Student: The target is the TubC N-terminal docking domain-containing protein from an Actinomycetota bacterium.

Target sequence: MKARDLVADLRRRGVELVPDGDRVIVDAPAGVIDERVRELLAENKPAIVKLLQWERRKRREADRMGLVIEWAKERGWIALHYPTTGEWHHVRASECLPWVVDAAKARARQQGRGRG

Starting antibody Fv, numbered sequentially along each chain: VH: QVQLQQSDAELVKPGASVKISCKASGYTFTDNGMHWAKQKPEQGLEWIGYIDPLDGDTKYNEKFKGKATLTADKSSSTAYMQLNSLTSEDSAVYFCKRGILSHWGQGTTLTVSS VL: DIQMTQSPASLSVSVGETVTITCRASENIDSELAWYQQKQGKSPQLLVYAATNLADGVPSRFSGSGSGTQYSLKINSLQSEDFGSYYCQHYLITPWTFGGGTRLEIK

The two are predicted to dock like this:
Amino acid sequence: MKARDLVADLRRRGVELVPDGDRVIVDAPAGVIDERVRELLAENKPAIVKLLQWERRKRREADRMGLVIEWAKERGWIALHYPTTGEWHHVRASECLPWVVDAAKARARQQGRGRG
Amino acid sequence: QVQLQQSDAELVKPGASVKISCKASGYTFTDNGMHWAKQKPEQGLEWIGYIDPLDGDTKYNEKFKGKATLTADKSSSTAYMQLNSLTSEDSAVYFCKRGILSHWGQGTTLTVSS
Amino acid sequence: DIQMTQSPASLSVSVGETVTITCRASENIDSELAWYQQKQGKSPQLLVYAATNLADGVPSRFSGSGSGTQYSLKINSLQSEDFGSYYCQHYLITPWTFGGGTRLEIK
Repeated sequence: MKARDLVADLRRRGVELVPDGDRVIVDAPAGVIDERVRELLAENKPAIVKLLQWERRKRREADRMGLVIEWAKERGWIALHYPTTGEWHHVRASECLPWVVDAAKARARQQGRGRG
Repeated sequence: QVQLQQSDAELVKPGASVKISCKASGYTFTDNGMHWAKQKPEQGLEWIGYIDPLDGDTKYNEKFKGKATLTADKSSSTAYMQLNSLTSEDSAVYFCKRGILSHWGQGTTLTVSS
Repeated sequence: DIQMTQSPASLSVSVGETVTITCRASENIDSELAWYQQKQGKSPQLLVYAATNLADGVPSRFSGSGSGTQYSLKINSLQSEDFGSYYCQHYLITPWTFGGGTRLEIK
């Protein structure tokens, strides 16, 4: 099982994963972290740390460049916009990292498009 | 139902040590880290550190290294925080908490008075 | 260490008003931020995690927003049970520091 798939599965089950140096700090609902999950986490620890750190780098790059992330008009799509160039890029939400989808949701709430 | 039950309030003299307990129920104790926080009325909340109850691994806020010692007893599902060389600056409410964001204990008030 | 600057320190408001509390981080915390509510004599309770996600059972009149270094908690149509203290906390890297708190009082 690839580290990306393991992390995605755990996140769907409500697990928060935070890298701290070469550690991964876990906050999980009761019953989610059992012996099998602990074995998978231990086996994949270096790859998980690299993945989480890579996500942090990508997010920081996007923030530095002023990336705007919002729902596109087409259902199930996210619009990415760089204010300085005026260019728009559309990506399917199912192919985005979770933080990208969360950013779109947060922006919709701020604009009053979601529940207020 | 997750519950963290902390030991009773303590009144102690400067220079003493105290050991605050946090008994966990409603989940498998070794599944999540146990975190500790300090709260003073005028200074708010401070994160002290955590312990992984499975293997006893700890991480401390540098401010509390040497002041606090975290341990865990798997057989009783109880986490402990020992505070040493107490001064009036240690007077506070201390909380245990399950995981990073999760459930909090009810708090233990420590008063250090001459 | 990452410092969290929370404002205002206190606020007197009436039931039905809209309130905004802010936290500024000394460096980018990647939306790894929680908001807690604490009633007098009680433990903190989670309201928001990951800057924008409401914890289970939290009324929809609460919302979190922000990214990078600037974050806000908004309470629409304040209710009498919302009075108390509010804290932000980042959980990016240890130590996981808290904001100084906001005391929300009845006007």

Tutor: All the structures and binding effects we discuss are computed, and none is measured.

Student: What does H:K59S/L:T94I do?

Tutor: Computed binding goes down, so the starting design remains the baseline. There, H:K59 in CDR-H2 forms a salt bridge with target D20, and L:T94 in CDR-L3 hydrogen-bonds to the same aspartate. The variant cannot be placed reliably, but losing both the charge and the hydroxyl plausibly leaves D20 without partners.

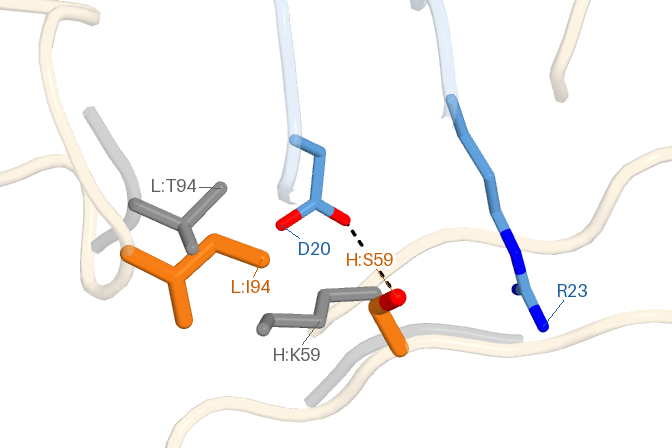
H:K59S/L:T94I near target D20 and R23, with old side chains gray, new ones orange and target residues blue. The close-ups each come from a single predicted structure, whose polar contacts are dashed; only those that persist from model to model count as bonds in the text.

Student: And H:Y50D/L:N28D?

Tutor: It underperforms in silico and is dropped. H:Y50 in CDR-H2 rests against target I25, while L:N28 in CDR-L1 makes a backbone hydrogen bond to target R60. The new arrangement is uncertain. Aspartate would be a poor cover for hydrophobic I25, though either mutation could be responsible.

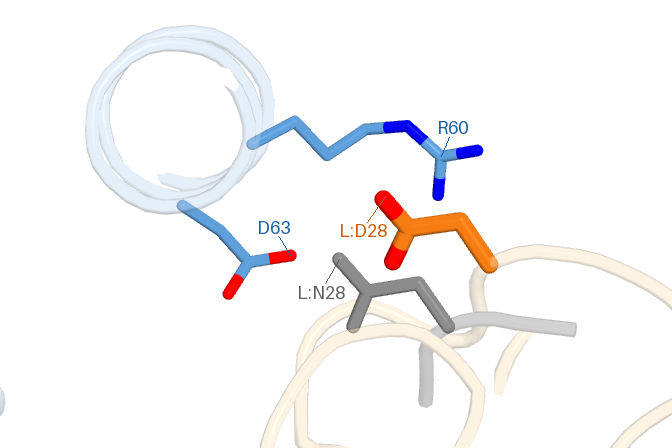
L:N28D beside target R60 and D63.

Student: What about L:T52V alone?

Tutor: Computed binding goes up, making this the baseline. The CDR-L2 threonine touches target A106 and has a backbone hydrogen bond to R109. Valine loses that bond in this model but lies against both A106 and D102. Replacing a hydroxyl with a methyl probably suits the small nonpolar patch on this helix.

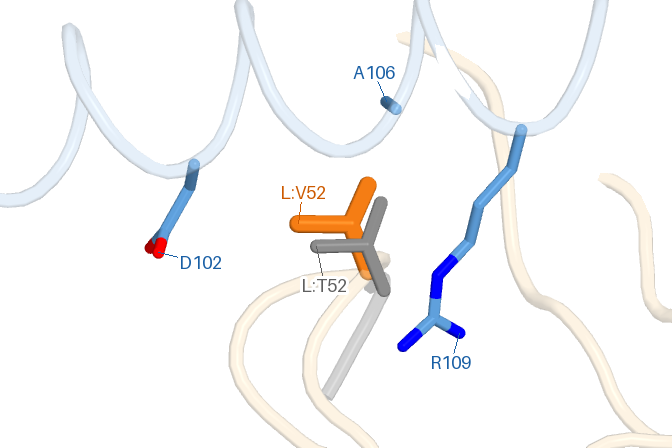
L:T52V with target D102, A106 and R109.

Student: How does H:D31N/H:G33S/H:L101F/H:S102F fare?

Tutor: It underperforms badly in silico, and the baseline stands. In CDR-H1, H:D31 touches target I33 and H:G33 grazes V26. In CDR-H3, H:L101 makes a backbone hydrogen bond to target D27, with H:S102 just in reach. The added bulk may crowd this strand, but there is no dependable structure to check.

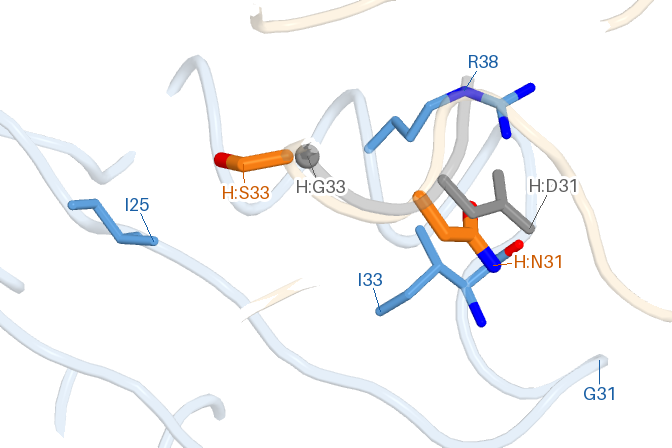
H:D31N/H:G33S laid onto the baseline's pose, with target I25, G31, I33 and R38.

Student: What happens with H:Y50H/L:L92D?

Tutor: Computed binding goes down sharply, so neither is kept. H:Y50 covers target I25, and L:L92 in CDR-L3 leans on target R56 and hydrogen-bonds to it through the backbone. The variant's pose is unresolved. Both replacements are smaller and more polar, so lost nonpolar contact is a reasonable guess.

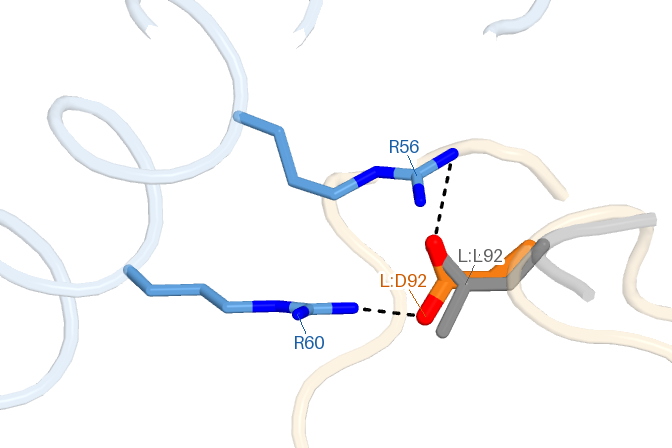
L:L92D near target R56 and R60.

Student: And L:D30E/L:N53R?

Tutor: This outperforms the baseline by a wide margin in silico and replaces it. In CDR-L1, L:E30 keeps the aspartate's salt bridge to target R60 and backbone bond to R59, and now lies along R56 and R59 too. In CDR-L2, L:N53 only hydrogen-bonds to target D102, whereas arginine forms salt bridges with both D102 and E16. Better reach and charge pairing may explain the gain, but the credit cannot be divided.

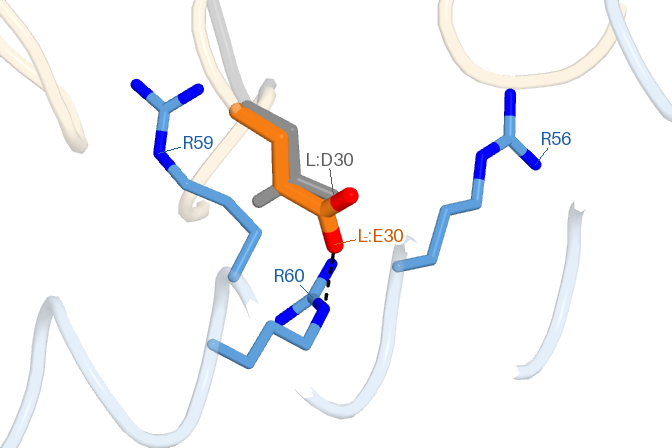
L:D30E among target R56, R59 and R60.

Student: What about H:I100V/L:Y91F?

Tutor: Computed binding goes down steeply, and both are discarded. H:I100 in CDR-H3 makes a backbone hydrogen bond to target D27, and L:Y91 in CDR-L3 brushes V18. Only a methylene and a hydroxyl are removed, yet the variant has no trustworthy placement. These contacts don't explain so large a loss.

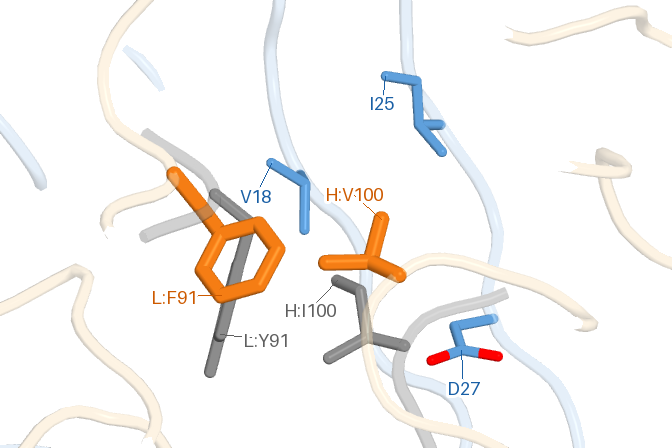
H:I100V/L:Y91F with target V18, I25 and D27.

Student: How about H:L101H/L:E30D?

Tutor: It outperforms the baseline in silico, and both mutations carry forward. Like the leucine, H:H101 touches target E16 and keeps the backbone bond to D27, but it also hydrogen-bonds to E16, which loses its salt bridge with L:R53. The restored L:D30 still pairs with target R60, though it leaves R56 and sits near the like-charged D63. Histidine's polar ring seems the likelier benefit, although it isn't tested alone.

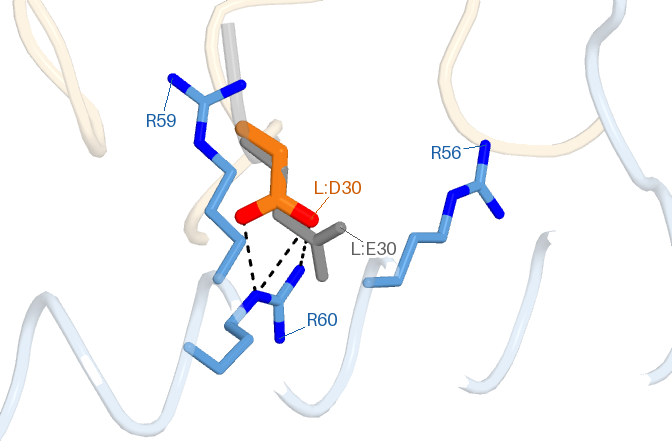
L:E30D with target R56, R59 and R60.

Student: What does H:N32K do?

Tutor: Computed binding goes down a long way, so the asparagine stays. This CDR-H1 residue hydrogen-bonds to the backbone of target A28. Lysine preserves that bond and adds a salt bridge to D27, but H:Y27 loses target A30 and H:Y50 loses R23. The longer side chain may shift the heavy chain, costing more than the new charge pair supplies.

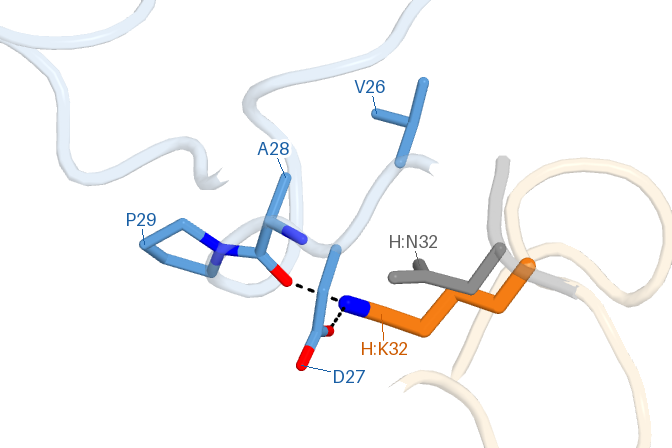
H:N32K beside target V26, D27, A28 and P29.

Student: And H:T30Y/H:Y50D/L:E32Q/L:R53K?

Tutor: The set underperforms in silico and is not kept. H:T30 in CDR-H1 hardly reaches target R38, and tyrosine does no more. H:D50 gives up the ring's contact with target I25 and forms a salt bridge to R23, while H:D57 loses its own. L:Q32 in CDR-L1 forfeits the salt bridge to target R56, and L:K53 the one to D102. The losses plausibly outweigh the gains.

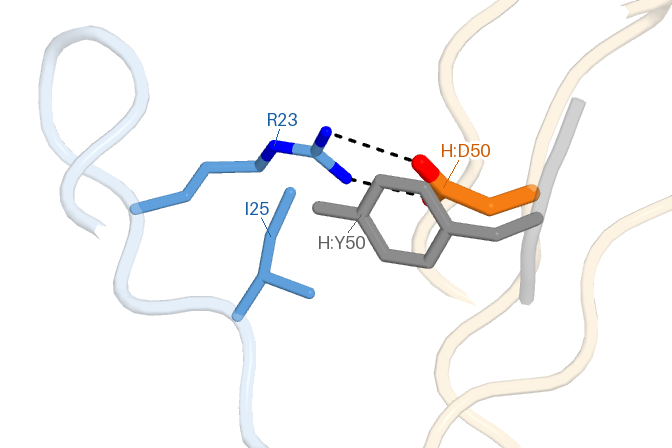
H:Y50D with target R23 and I25.

Student: What about L:T94S?

Tutor: Computed binding goes down markedly, so threonine stays. It nestles against target D20, hydrogen-bonding through both side chain and backbone. Serine retains hydrogen bonding but loses the backbone bond and the snug contact. H:K59 also lets go of D20, and H:H101 and H:S102 lose their backbone bonds to target D27. Threonine's methyl may help hold the whole arrangement in place.

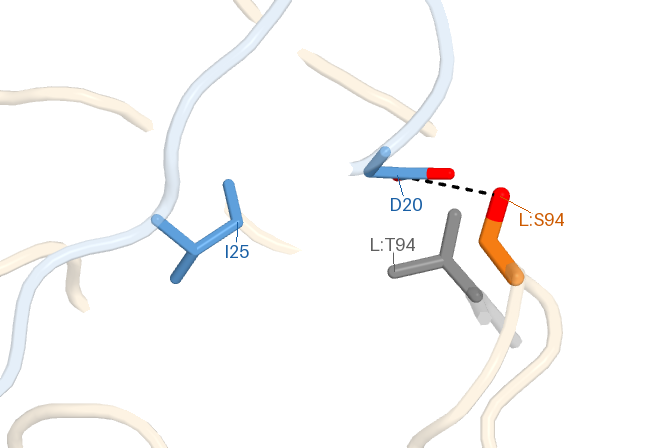
L:T94S near target D20 and I25.

Student: And L:E32Y?

Tutor: Computed binding is essentially unchanged, as is the baseline. Glutamate forms a salt bridge with target R56, whereas tyrosine lies against that arginine. An aromatic ring can interact well with arginine, apparently enough here to offset the lost charge.

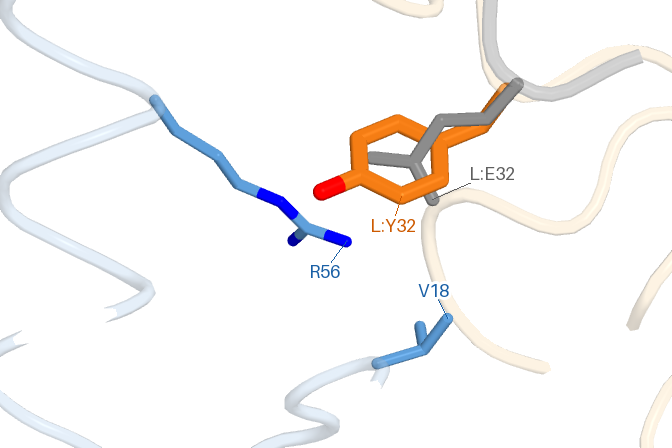
L:E32Y with target V18 and R56.

Student: How does H:N32Y/L:R53S fare?

Tutor: It underperforms heavily in silico and is set aside. H:Y32 spreads over target V26, D27, A28 and I33 but lacks the hydrogen bond to A28's backbone. L:S53 reduces the salt bridge with target D102 to a hydrogen bond. As with lysine at H:32, H:Y27 loses target A30, which hints that long side chains fit poorly there, though the serine may contribute.

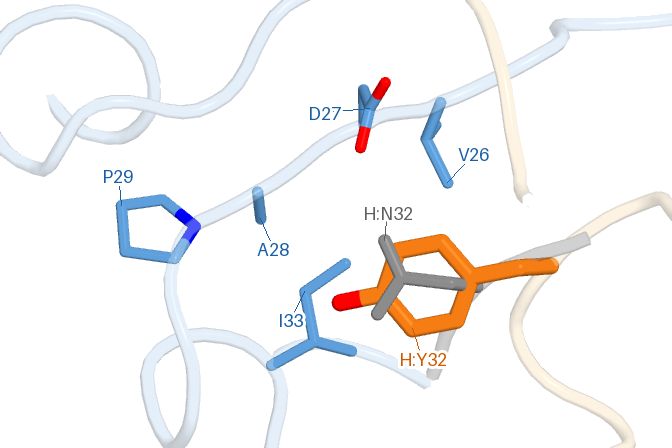
H:N32Y with target V26, D27, A28, P29 and I33.

Student: What about H:D57Y/L:D30W?

Tutor: It roughly ties in silico, and the baseline stays. In CDR-H2, H:Y57 trades a salt bridge with target R23 for contact through its ring. L:W30 gives up the salt bridge to target R60, but keeps the backbone bond to R59 and covers R59, R60 and D63 without charge repulsion. Aromatic contact may compensate at both sites, or opposing effects may cancel.

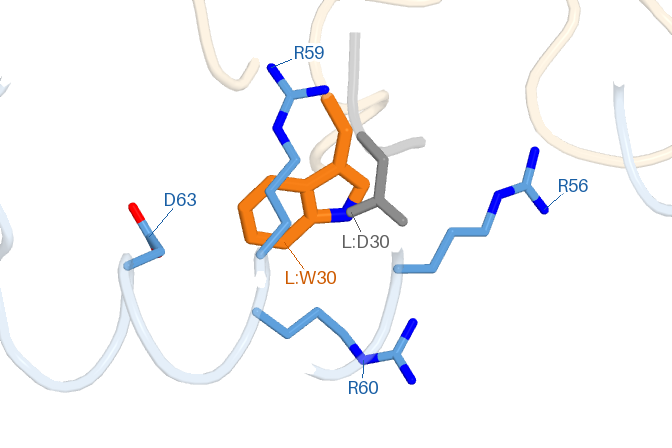
L:D30W against target R56, R59, R60 and D63.

Student: And L:N28K/L:E32Y/L:R53N/L:L92Y?

Tutor: Computed binding goes up, and the whole set enters the baseline. L:K28 keeps the backbone bond to target R60. L:Y32 replaces the R56 salt bridge with contact to both R56 and V18. L:N53 exchanges its D102 salt bridge for hydrogen bonds to target D102 and K105. L:Y92 retains leucine's hold on R56 and adds a hydrogen bond to R60. The tyrosines may work together around R56, but L:E32Y alone is neutral and the others are not isolated.

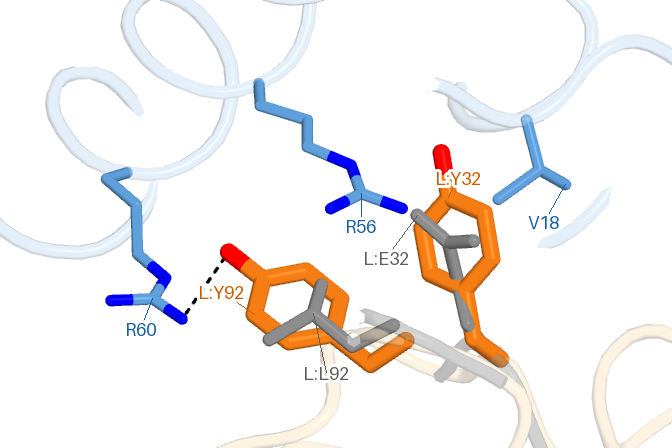
L:L92Y/L:E32Y around target V18, R56 and R60.

Student: What does H:D57E/H:S102R/L:V52Y/L:Y91N do?

Tutor: It underperforms severely in silico, so none is kept. In the baseline, H:D57 pairs with target R23, and H:S102 has a backbone bond to D27. L:V52 fits against target D102, K105 and A106, while L:Y91 hydrogen-bonds to E16 and touches V18. The variant's pose is too uncertain to read. Tyrosine might overfill the valine's site, and asparagine might fall short of E16.

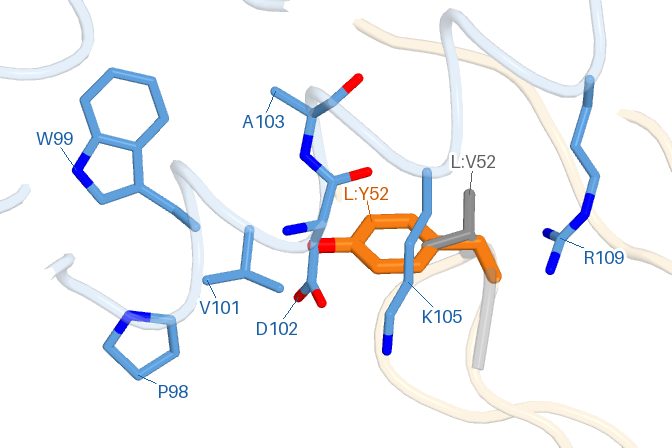
L:V52Y laid onto the baseline's pose, with target P98, W99, V101, D102, A103, K105 and R109.

Student: And H:D57F/L:D30V/L:A50V/L:V52S?

Tutor: Computed binding goes down substantially, leaving the baseline as it is. H:F57 touches target R23 without the salt bridge. L:V30 stays against target R59 and R60 but loses its backbone bond and salt bridge. L:A50 in CDR-L2 only skims the target, as does its replacement. L:S52 keeps a backbone bond to target R109 but loses contact with D102, K105 and A106. That fits a preference for valine at L:52, though the blame may be shared.

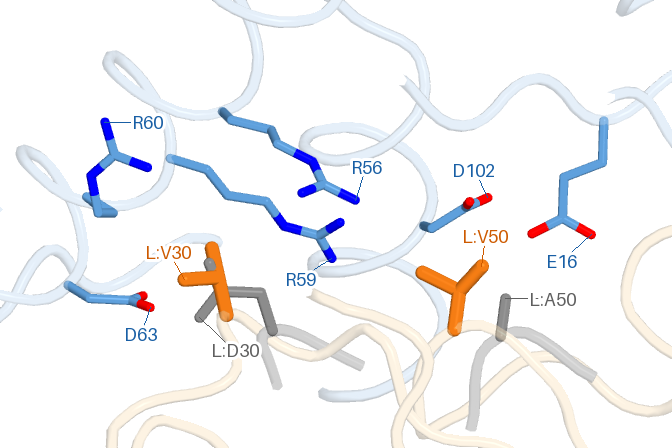
L:D30V/L:A50V with target E16, R56, R59, R60, D63 and D102.

Student: Which design is best overall?

Tutor: The baseline carrying H:L101H/L:N28K/L:E32Y/L:T52V/L:L92Y, with L:D30 and L:N53 back to their starting identities. It far outperforms the starting design in silico, and its interface is predicted with confidence.

Final sequence: VH: QVQLQQSDAELVKPGASVKISCKASGYTFTDNGMHWAKQKPEQGLEWIGYIDPLDGDTKYNEKFKGKATLTADKSSSTAYMQLNSLTSEDSAVYFCKRGIHSHWGQGTTLTVSS VL: DIQMTQSPASLSVSVGETVTITCRASEKIDSYLAWYQQKQGKSPQLLVYAAVNLADGVPSRFSGSGSGTQYSLKINSLQSEDFGSYYCQHYYITPWTFGGGTRLEIK

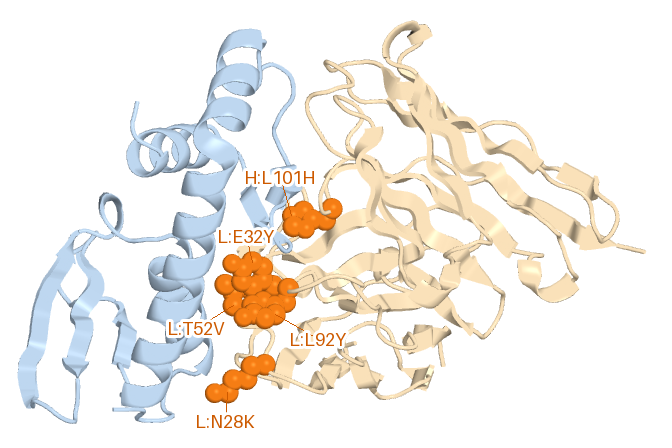
The final complex, with the target pale blue, the binder pale orange and side chains that differ from the start as orange spheres.

Student: So what does this target want from a binder?

Tutor: Along the target's strands and adjoining loop, the predictions favor precisely sized polar partners: L:T94 and H:K59 for D20, compact H:N32 for the A28 backbone, and H:H101 and L:Y91 for E16. CDR-H3 holds D27 through its backbone. H:I100 and L:Y91 cover V18, while H:Y50 and L:W96 cover I25.

At the target's arginines, both acids and aromatic rings appear workable. The best design pairs H:D57 with R23 and L:D30 with R60, and sets L:Y32 and L:Y92 against R56. On the helix bearing D102, K105 and A106, the predictions favor a small hydrophobic residue, L:V52, beside a hydrogen-bonding partner at L:53.

The clearest things to avoid are lengthening H:N32 and trimming L:T94. Evidence from combined mutations also argues against replacing H:Y50 or L:Y91, or adding bulk at H:S102. A new salt bridge is not expected to help if the surrounding contacts are lost to make it.